A nanobody on an acidic, leucine-lined helical face: design by design

An aspartate with leucines for neighbours is the feature that caught the eye on this target. It offers a negative charge in the middle of a greasy helical surface, so a binder has to satisfy both characters at once. The target was a DinB family protein from a Chloroflexota bacterium, and the binder was a nanobody. All structures and binding outcomes described here were computed; none was measured at the bench.

The target sequence: MYPLPVTAAPTAAALDERLTRLAEAREALLDALEGLDQARFVRRPPDPAAEGDRRWSIREVLWHVADSDRCWRGWIEGALRGEGVTRFHGVRRPAHLNTLPQLIESLEEQRAATLALLGGLDEDADLTTRRPTPSHDRSVLEALDHLTSHDREHAEQIAALAALPPGEER

The starting nanobody: QVQLQESGGGLVQAGGSLRLSCAASGNISSFFIRGWYRQAPGKEREFVAGIIRSATRYADSVKGRFTISRDNAKNTVYLQMNSLKPEDTAVYYCAAGYTYLVPKYWGQGTQVTVSS

Predicted starting complex, target first:
Amino acid sequence: MYPLPVTAAPTAAALDERLTRLAEAREALLDALEGLDQARFVRRPPDPAAEGDRRWSIREVLWHVADSDRCWRGWIEGALRGEGVTRFHGVRRPAHLNTLPQLIESLEEQRAATLALLGGLDEDADLTTRRPTPSHDRSVLEALDHLTSHDREHAEQIAALAALPPGEER
Amino acid sequence: QVQLQESGGGLVQAGGSLRLSCAASGNISSFFIRGWYRQAPGKEREFVAGIIRSATRYADSVKGRFTISRDNAKNTVYLQMNSLKPEDTAVYYCAAGYTYLVPKYWGQGTQVTVSS
């Protein structure tokens, strides 16, 4: 009987792969914002019965993406201490953050802080043990996979909102 | 508040080698994408090579000839350019940011000239 191989892809290589995919997903999100004017940035979808995030303007989507990065960064810090949380506490968009350039700055600020946290980790940091999240248990690597899919999903939402014809907003 | 400074450009014969350096100052994460771009006379600026942590990405035109690397202790990124061709002649810019497509910070550029 042939022995099974010892499993352990280096966690350093796994982190590099996630960082590449995270950067690519952010590029898709930023591409969806190209050429937007202020009116398209703040208009809401026309369906008055839409609920949850389906009611959001692109401005609300971008704030949600920035705030999610903050929340997941806080979760990552806790997970590295062996903790988990089952509830995130979002922050409302500050009233002075209104324009596309300001919201892009907010996105970049939160992502920079997340990347700074990851850059400060030892090569032996625990990226693979699963801890509680608001939905299901995740490792740090799986949280980065979630941030990647989150950016891609909202890139699609932004593209759809940007494509709405003039005069179809509420 | 991030400043990037290139060095190592110059004149070299075809087939030769050069090493470019890009030192960063200010508050920059080692997880920023650091990259090299170039602009030849009469052409648009194009991506050459980039690195995030230790994952690298290269333009097809330089694969196998150029190598990007970093020294986190010195906050410096390098571009080793081997087997240089006249078509590699350009101003080379280093850059840093959160994506390869939209760098946030740019250096001043360094001239690389490859003679036949």

Residues were numbered sequentially along each chain, not by an antibody scheme. The aspartate was the target's Asp16, and in the starting model the binder's Arg53 formed a salt bridge with it, while also touching Leu15 and Leu19 and hydrogen-bonding to the backbone of Ala12. Nearby, the binder's Ile52 sat on Leu19, and Ala55 lay against Asp16. Phe31 covered Leu19, Leu115, Leu118 and Gly119. From the third loop, Tyr98 met Glu108 and Ala112, while Tyr100 and Leu101 met Glu27. Each design below was compared with the incumbent, meaning the best design up to that point.

The first design carried two swaps, arginine in place of Ser29 and asparagine in place of Tyr100. If the starting binder was edited this way, it was predicted to bind the target less strongly, so the start remained the incumbent. Tyr100 had rested on the target's Glu27 and hydrogen-bonded to it through its own backbone; Ser29 had only grazed Leu115 and Ala116. The new side chains could not be placed reliably. Losing the aromatic ring may have hurt, but the paired swap leaves that open.

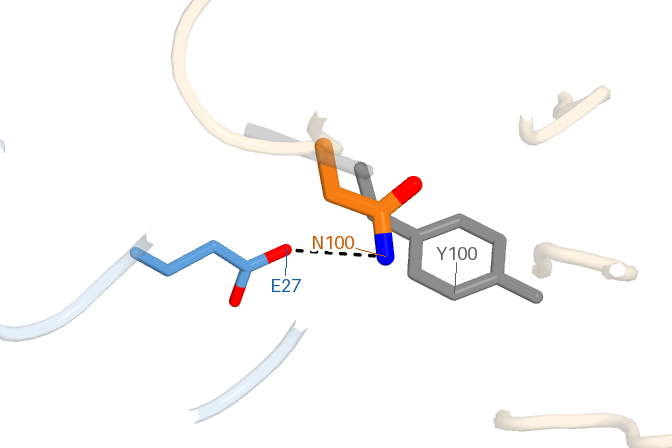
Asparagine in place of the binder's Tyr100, near the target's Glu27; old side chain gray, new one orange, target residues blue. These views use one predicted model apiece and draw its polar contacts as dashes; the description keeps to bonds found in a majority of the models.

Next came a single swap, isoleucine in place of Ala55. Relative to the incumbent, it weakened the predicted association with the target, and it was set aside. Ala55 was a small residue lying against the target's Asp16. Isoleucine is larger and just as nonpolar, so it probably brought bulk to a spot beside a charge without offering that charge anything. Its own position was not modelled with confidence.

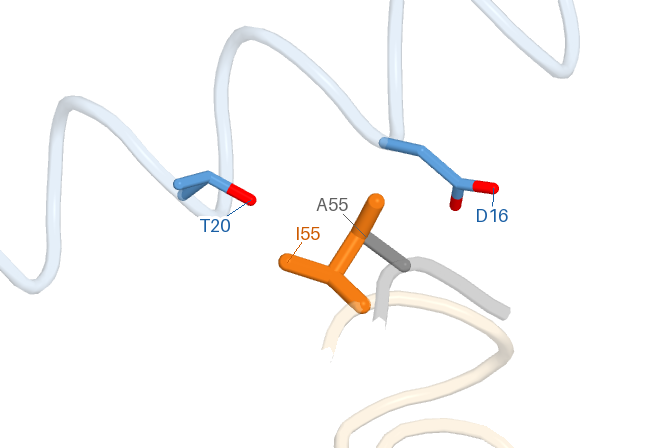
Isoleucine in place of the binder's Ala55, with the target's Asp16 and Thr20.

The third design put glycine in place of Tyr100, alone. Placed in the incumbent, this swap shifted predicted binding unfavorably, and the start stayed in front. Glycine has no side chain to cover the target's Glu27 as the tyrosine had done. The likely inference is that a substantial side chain was useful here, though the model gave no dependable view of the new contacts.

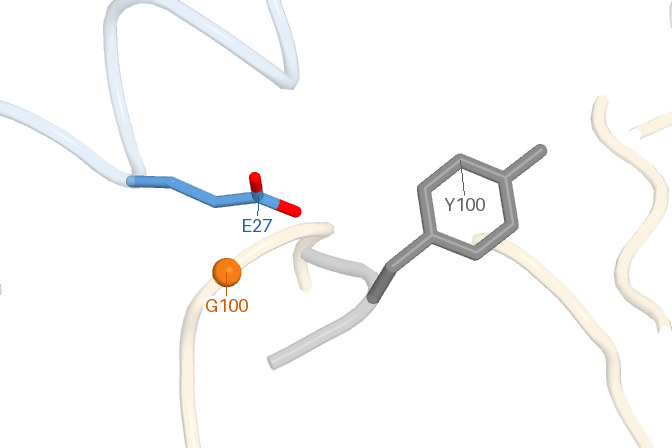
Glycine in place of the binder's Tyr100, laid onto the earlier design's pose, near the target's Glu27.

Then proline took the place of Ile52. Judged against the incumbent, the effect on predicted binding was a reduction, and the swap was not kept. Ile52 had covered the target's Leu19, one greasy side chain against another. Proline is nonpolar too, but smaller and rigid, so it probably filled that space less well. No trustworthy arrangement emerged to confirm it.

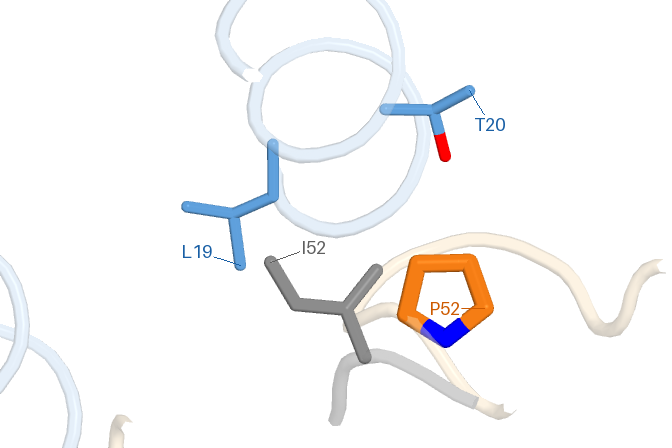
Proline in place of the binder's Ile52, laid onto the earlier design's pose, with the target's Leu19 and Thr20.

The fifth design combined phenylalanine in place of Ile52, threonine in place of Ala55 and tryptophan in place of Tyr98. We'd have expected its binding to be weaker than the incumbent's, and the incumbent held. The old residues had met Leu19, Asp16, and the pair Glu108 and Ala112 on the target, in that order. All three replacements were larger, so crowding is a fair suspicion, but nothing here says which one mattered.

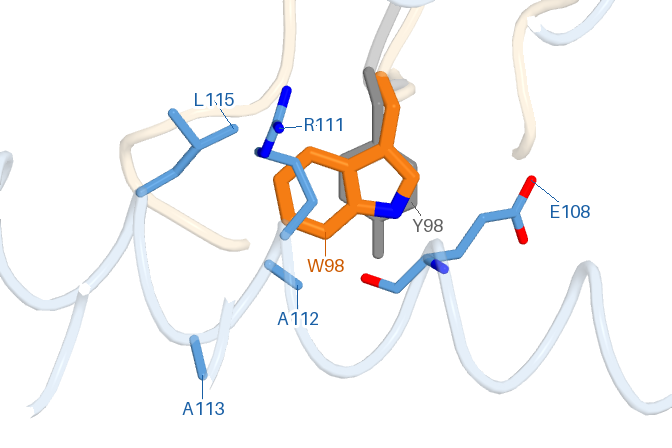
Tryptophan in place of the binder's Tyr98, laid onto the earlier design's pose, with the target's Glu108, Arg111, Ala112, Ala113 and Leu115.

Another triple followed: threonine in place of Ser30, leucine in place of Arg53 and tyrosine in place of Thr99. With these swaps, the binder was predicted to hold the target less avidly, and they were dropped. Leucine could still have suited the target's Leu15 and Leu19, but it has no charge to pair with Asp16, which is the likeliest loss. Ser30 and Thr99 had made only glancing contacts, and the share of each swap stayed unresolved.

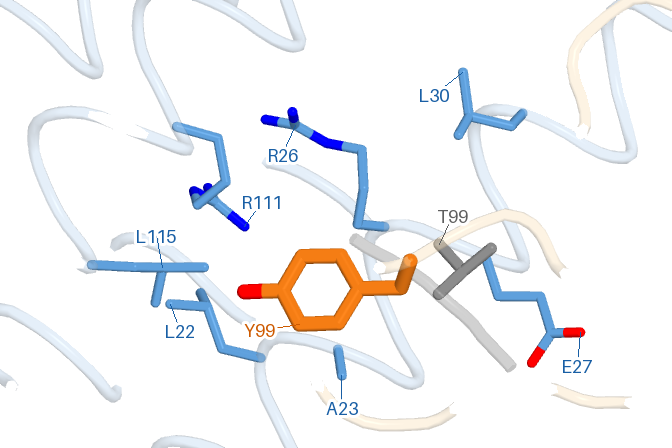
Tyrosine in place of the binder's Thr99, with the target's Leu22, Ala23, Arg26, Glu27, Leu30, Arg111 and Leu115.

The seventh design had asparagine in place of Phe32, glycine in place of Arg53 and serine in place of Thr99. Edited like this, the binder was predicted to bind less strongly, so the start was still the one to beat. Glycine took away both the charge facing the target's Asp16 and the length that had reached Leu15 and Leu19. That fits the result, although two other positions changed alongside it.

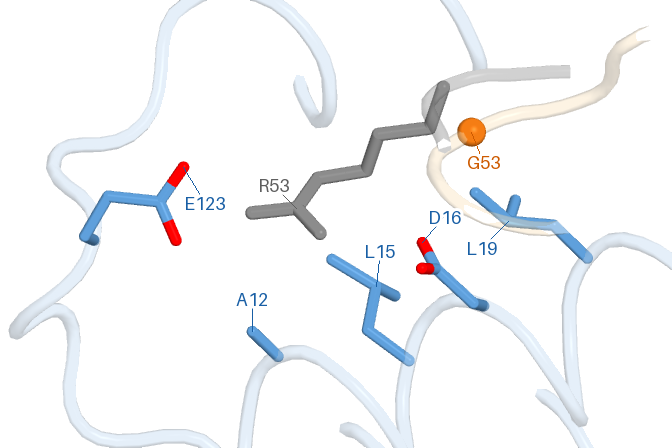
Glycine in place of the binder's Arg53, laid onto the earlier design's pose, with the target's Ala12, Leu15, Asp16, Leu19 and Glu123.

After that, glycine replaced Ser29, leucine replaced Ile52 and proline replaced Tyr100. Relative to the incumbent, the trio weakened the predicted association, and none of it was carried forward. Leucine in place of isoleucine was a mild change over the target's Leu19. Proline in place of Tyr100 was more drastic, removing the aromatic ring beside Glu27, and may have cost more, but the design did not separate them.

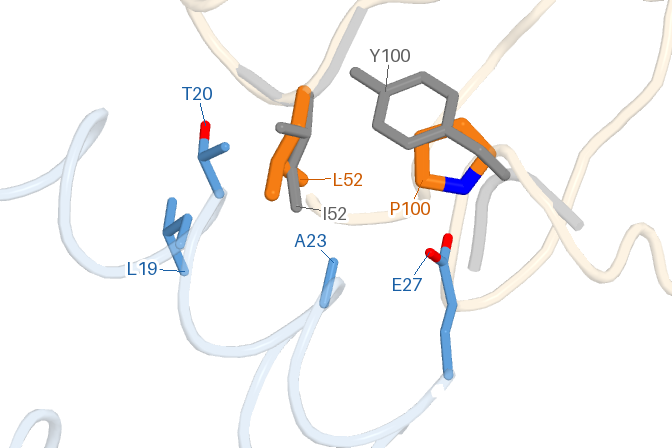
Leucine in place of the binder's Ile52 and proline in place of Tyr100, laid onto the earlier design's pose, with the target's Leu19, Thr20, Ala23 and Glu27.

The ninth design paired lysine in place of Arg57 with phenylalanine in place of Tyr100. Placed in the incumbent, the two swaps shifted predicted binding favorably, and by a large margin, so this became the new incumbent. Phe100 now covered the target's Thr20 and Ala23 and kept its backbone hydrogen bond to Glu27. Lys57 formed a salt bridge with Glu24, where Arg57 had only brushed Glu27. Shedding a polar hydroxyl near Ala23 and gaining a charge pair both make sense, but their shares were not separated.

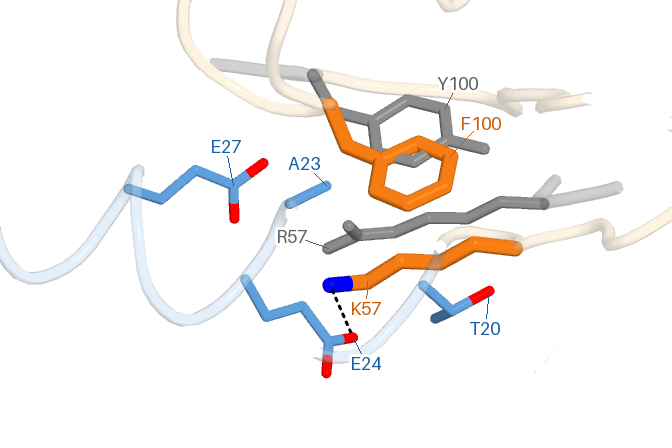
Phenylalanine in place of the binder's Tyr100 and lysine in place of Arg57, with the target's Thr20, Ala23, Glu24 and Glu27.

On that background, glycine replaced Ser30. Judged against the incumbent, the effect on predicted binding was neutral, and the incumbent was kept unchanged. Neither serine nor glycine had a steady contact with the target. The model did lose some contacts elsewhere, Phe31 with Leu19 and Leu118, and Arg53's packing on Asp16. The contacts do not explain why that made no difference.

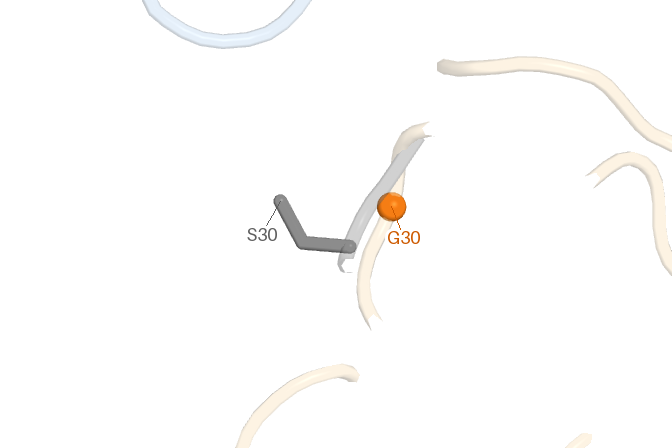
Glycine in place of the binder's Ser30; no target residue lies close enough to be drawn.

Then lysine was tried in place of Phe100. We'd have expected binding far weaker than the incumbent's, and Phe100 stayed. The phenylalanine had been resting on the target's Thr20 and Ala23. Lysine's charge was probably costly to bury against Ala23, even with Glu24 and Glu27 close by. The lysine itself was never placed convincingly.

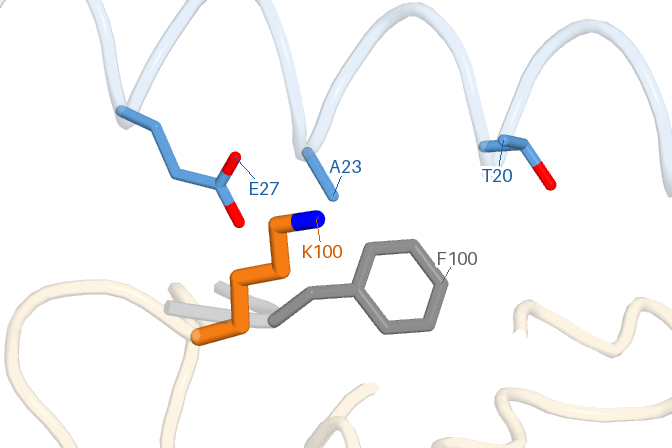
Lysine in place of the binder's Phe100, laid onto the earlier design's pose, with the target's Thr20, Ala23 and Glu27.

The next swap was valine in place of Tyr98. With it, the binder was predicted to hold the target more avidly, a plain gain, and it became the incumbent. Tyr98 had touched Glu108 and Ala112; Val98 touched those two and also Arg111 and Leu115. A compact, nonpolar side chain probably suited Ala112 and Leu115 better. That came even as Phe31 gave up its contacts with Leu19 and Leu118.

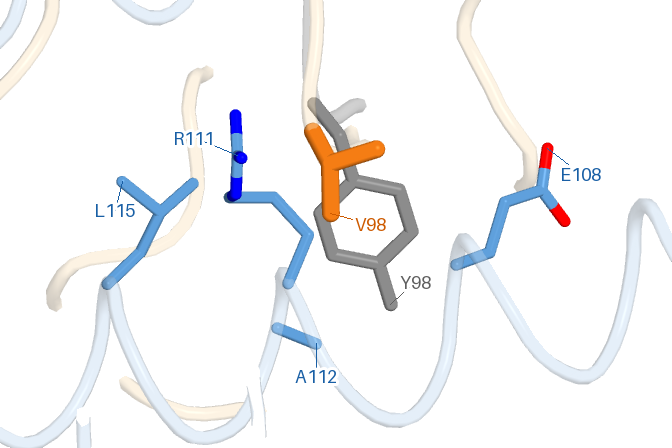
Valine in place of the binder's Tyr98, with the target's Glu108, Arg111, Ala112 and Leu115.

Position 100 came up again, with serine in place of Phe100. If the incumbent was edited this way, it was predicted to bind far less strongly, and the swap was rejected. The binder shifted on the target. Ser100 touched Ala23 and Glu27, but the contact with Thr20 and the backbone hydrogen bond were gone, and Val98 lost Glu108, Arg111 and Ala112. Serine was probably too small and polar to do the phenylalanine's job.

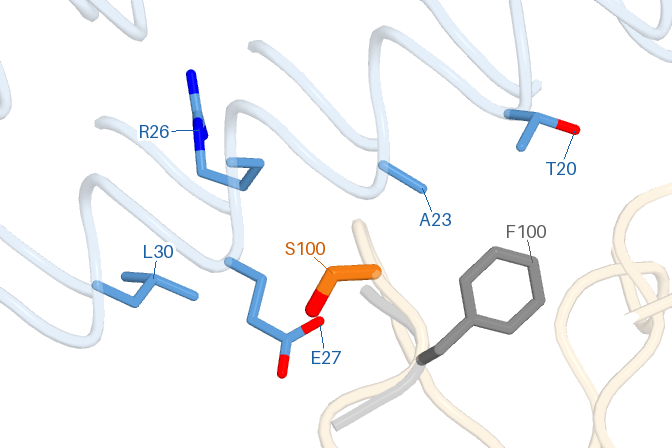
Serine in place of the binder's Phe100, with the target's Thr20, Ala23, Arg26, Glu27 and Leu30.

Three swaps came next: leucine in place of Phe31, arginine in place of Ser54 and tryptophan in place of Phe100. Relative to the incumbent, they greatly weakened the predicted association, and the incumbent stood. Phe31 had by now been lying on the target's Ala116, Gly119 and Gly120, and Ser54 barely met Asp16. Tryptophan is aromatic but larger than phenylalanine, so it may not have fitted beside Thr20 and Ala23. With three changes, that remains a suspicion.

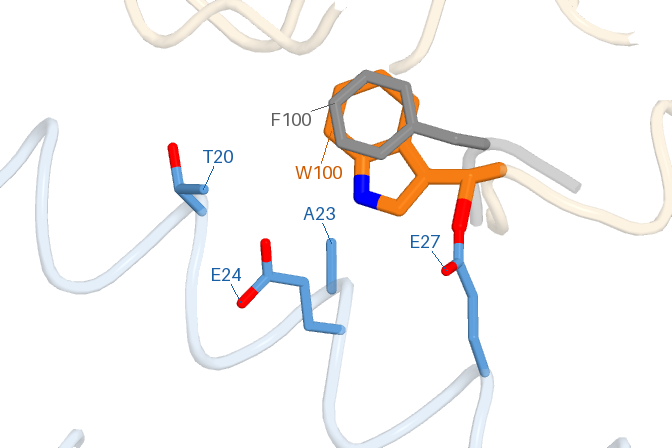
Tryptophan in place of the binder's Phe100, with the target's Thr20, Ala23, Glu24 and Glu27.

The following design put valine in place of Arg53 and returned tyrosine in place of Val98. Placed in the incumbent, the pair shifted predicted binding strongly in the unfavorable direction, and neither was kept. Valine could not carry the positive charge that had faced the target's Asp16. Tyrosine also undid the earlier change over Ala112 and Leu115. Both probably contributed, in unknown proportion.

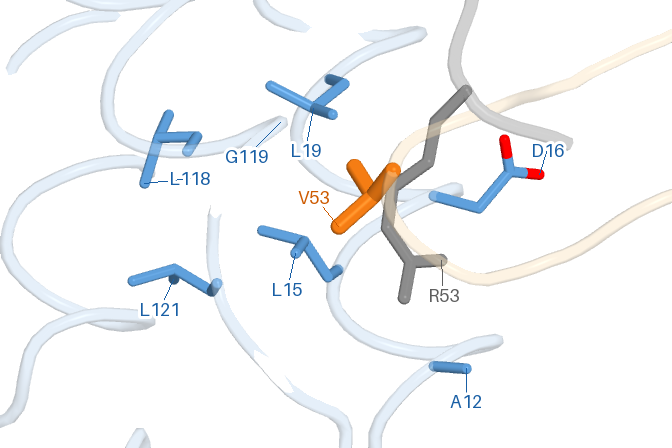
Valine in place of the binder's Arg53, with the target's Ala12, Leu15, Asp16, Leu19, Leu118, Gly119 and Leu121.

Lysine in place of Phe31 was tested by itself. Judged against the incumbent, the effect on predicted binding was a large reduction, and Phe31 remained. The phenylalanine had covered Ala116, Gly119 and Gly120 on the target, a patch with no charge for lysine to pair with. Trading an aromatic ring for a charged chain there was probably a poor bargain.

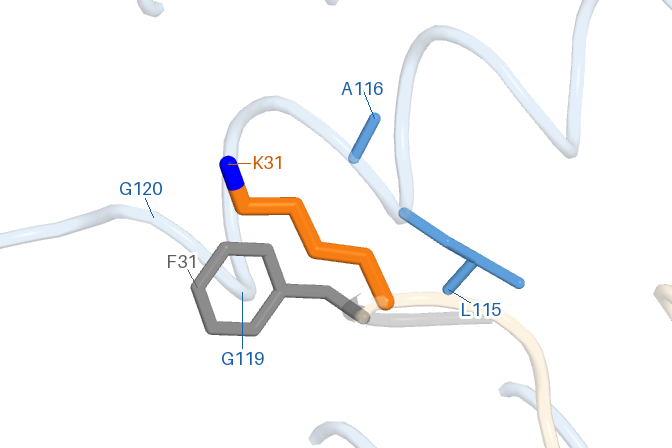
Lysine in place of the binder's Phe31, with the target's Leu115, Ala116, Gly119 and Gly120.

The first loop was then changed at three neighbouring positions: glycine in place of Ser30, tryptophan in place of Phe31 and isoleucine in place of Phe32. We'd have expected binding stronger than the incumbent's, a plain gain, and this design took over. Trp31 moved onto the target's Glu108 and Ala112, while Ile32 settled on Leu115. Larger aromatic cover and a nonpolar match to leucine are plausible reasons. Glycine at position 30 had been neutral by itself on an earlier background, but here the three swaps acted together.

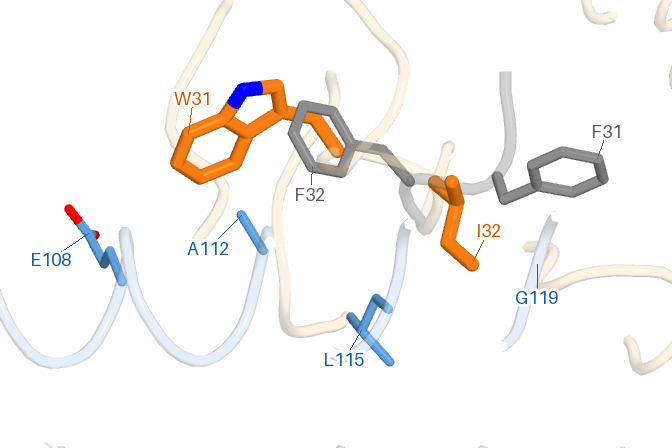
Tryptophan in place of the binder's Phe31 and isoleucine in place of Phe32, the old binder laid onto the new pose, with the target's Glu108, Ala112, Leu115 and Gly119.

The last design put leucine in place of Ile52 and glutamate in place of Phe100. With both, the binder was predicted to hold the target far less avidly, and the incumbent survived. Glutamate brought a negative charge to a spot near the target's Glu24 and Glu27, so repulsion is a likely cause. Leucine over Leu19 was the gentler change, though its share was not isolated.

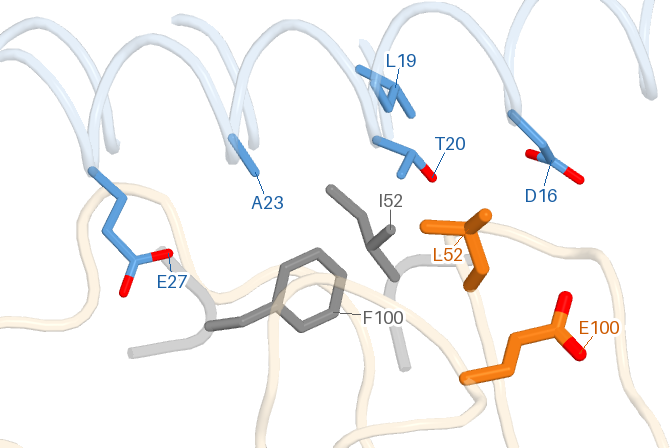
Leucine in place of the binder's Ile52 and glutamate in place of Phe100, with the target's Asp16, Leu19, Thr20, Ala23 and Glu27.

The best design overall was therefore the one with the rebuilt first loop, which also carried Lys57, Val98 and Phe100. It was predicted to bind far more strongly than the start.

The final nanobody: QVQLQESGGGLVQAGGSLRLSCAASGNISGWIIRGWYRQAPGKEREFVAGIIRSATKYADSVKGRFTISRDNAKNTVYLQMNSLKPEDTAVYYCAAGVTFLVPKYWGQGTQVTVSS

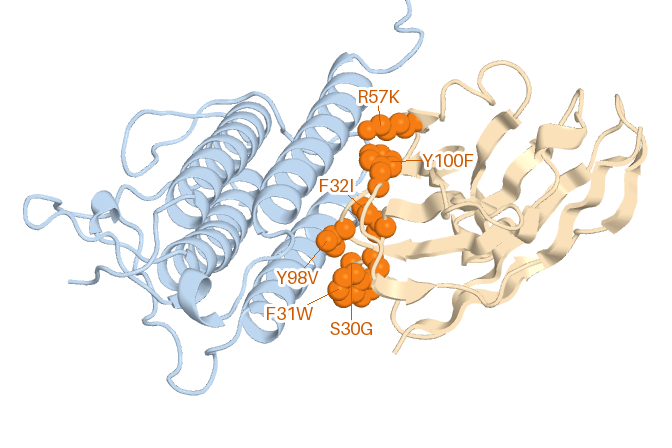
The whole final complex, target pale blue and binder pale orange, with the side chains that differ from the start as orange spheres.

So what did this target want, as far as the predictions go? They favored phenylalanine at binder position 100, against Thr20 and Ala23. Small, charged or polar replacements did badly there, and tryptophan failed only in company. At position 98 they favored compact, nonpolar valine over tyrosine, facing Ala112 and Leu115. Position 53 seemed to need arginine for Asp16: leucine, glycine and valine all accompanied losses, though never alone. Position 52 favored isoleucine on Leu19; proline failed by itself, phenylalanine and leucine only in combinations. Position 55 was best left as alanine, since isoleucine lost alone. Lysine at 57 looked useful for its salt bridge with Glu24, but it arrived together with Phe100. In the first loop, lysine at 31 was clearly disfavored, while tryptophan there and isoleucine at 32 looked promising as a set with glycine at 30. In short, the predictions favor positive charge where the target shows acid, snug nonpolar side chains over its alanines and leucines, and no charge at position 100.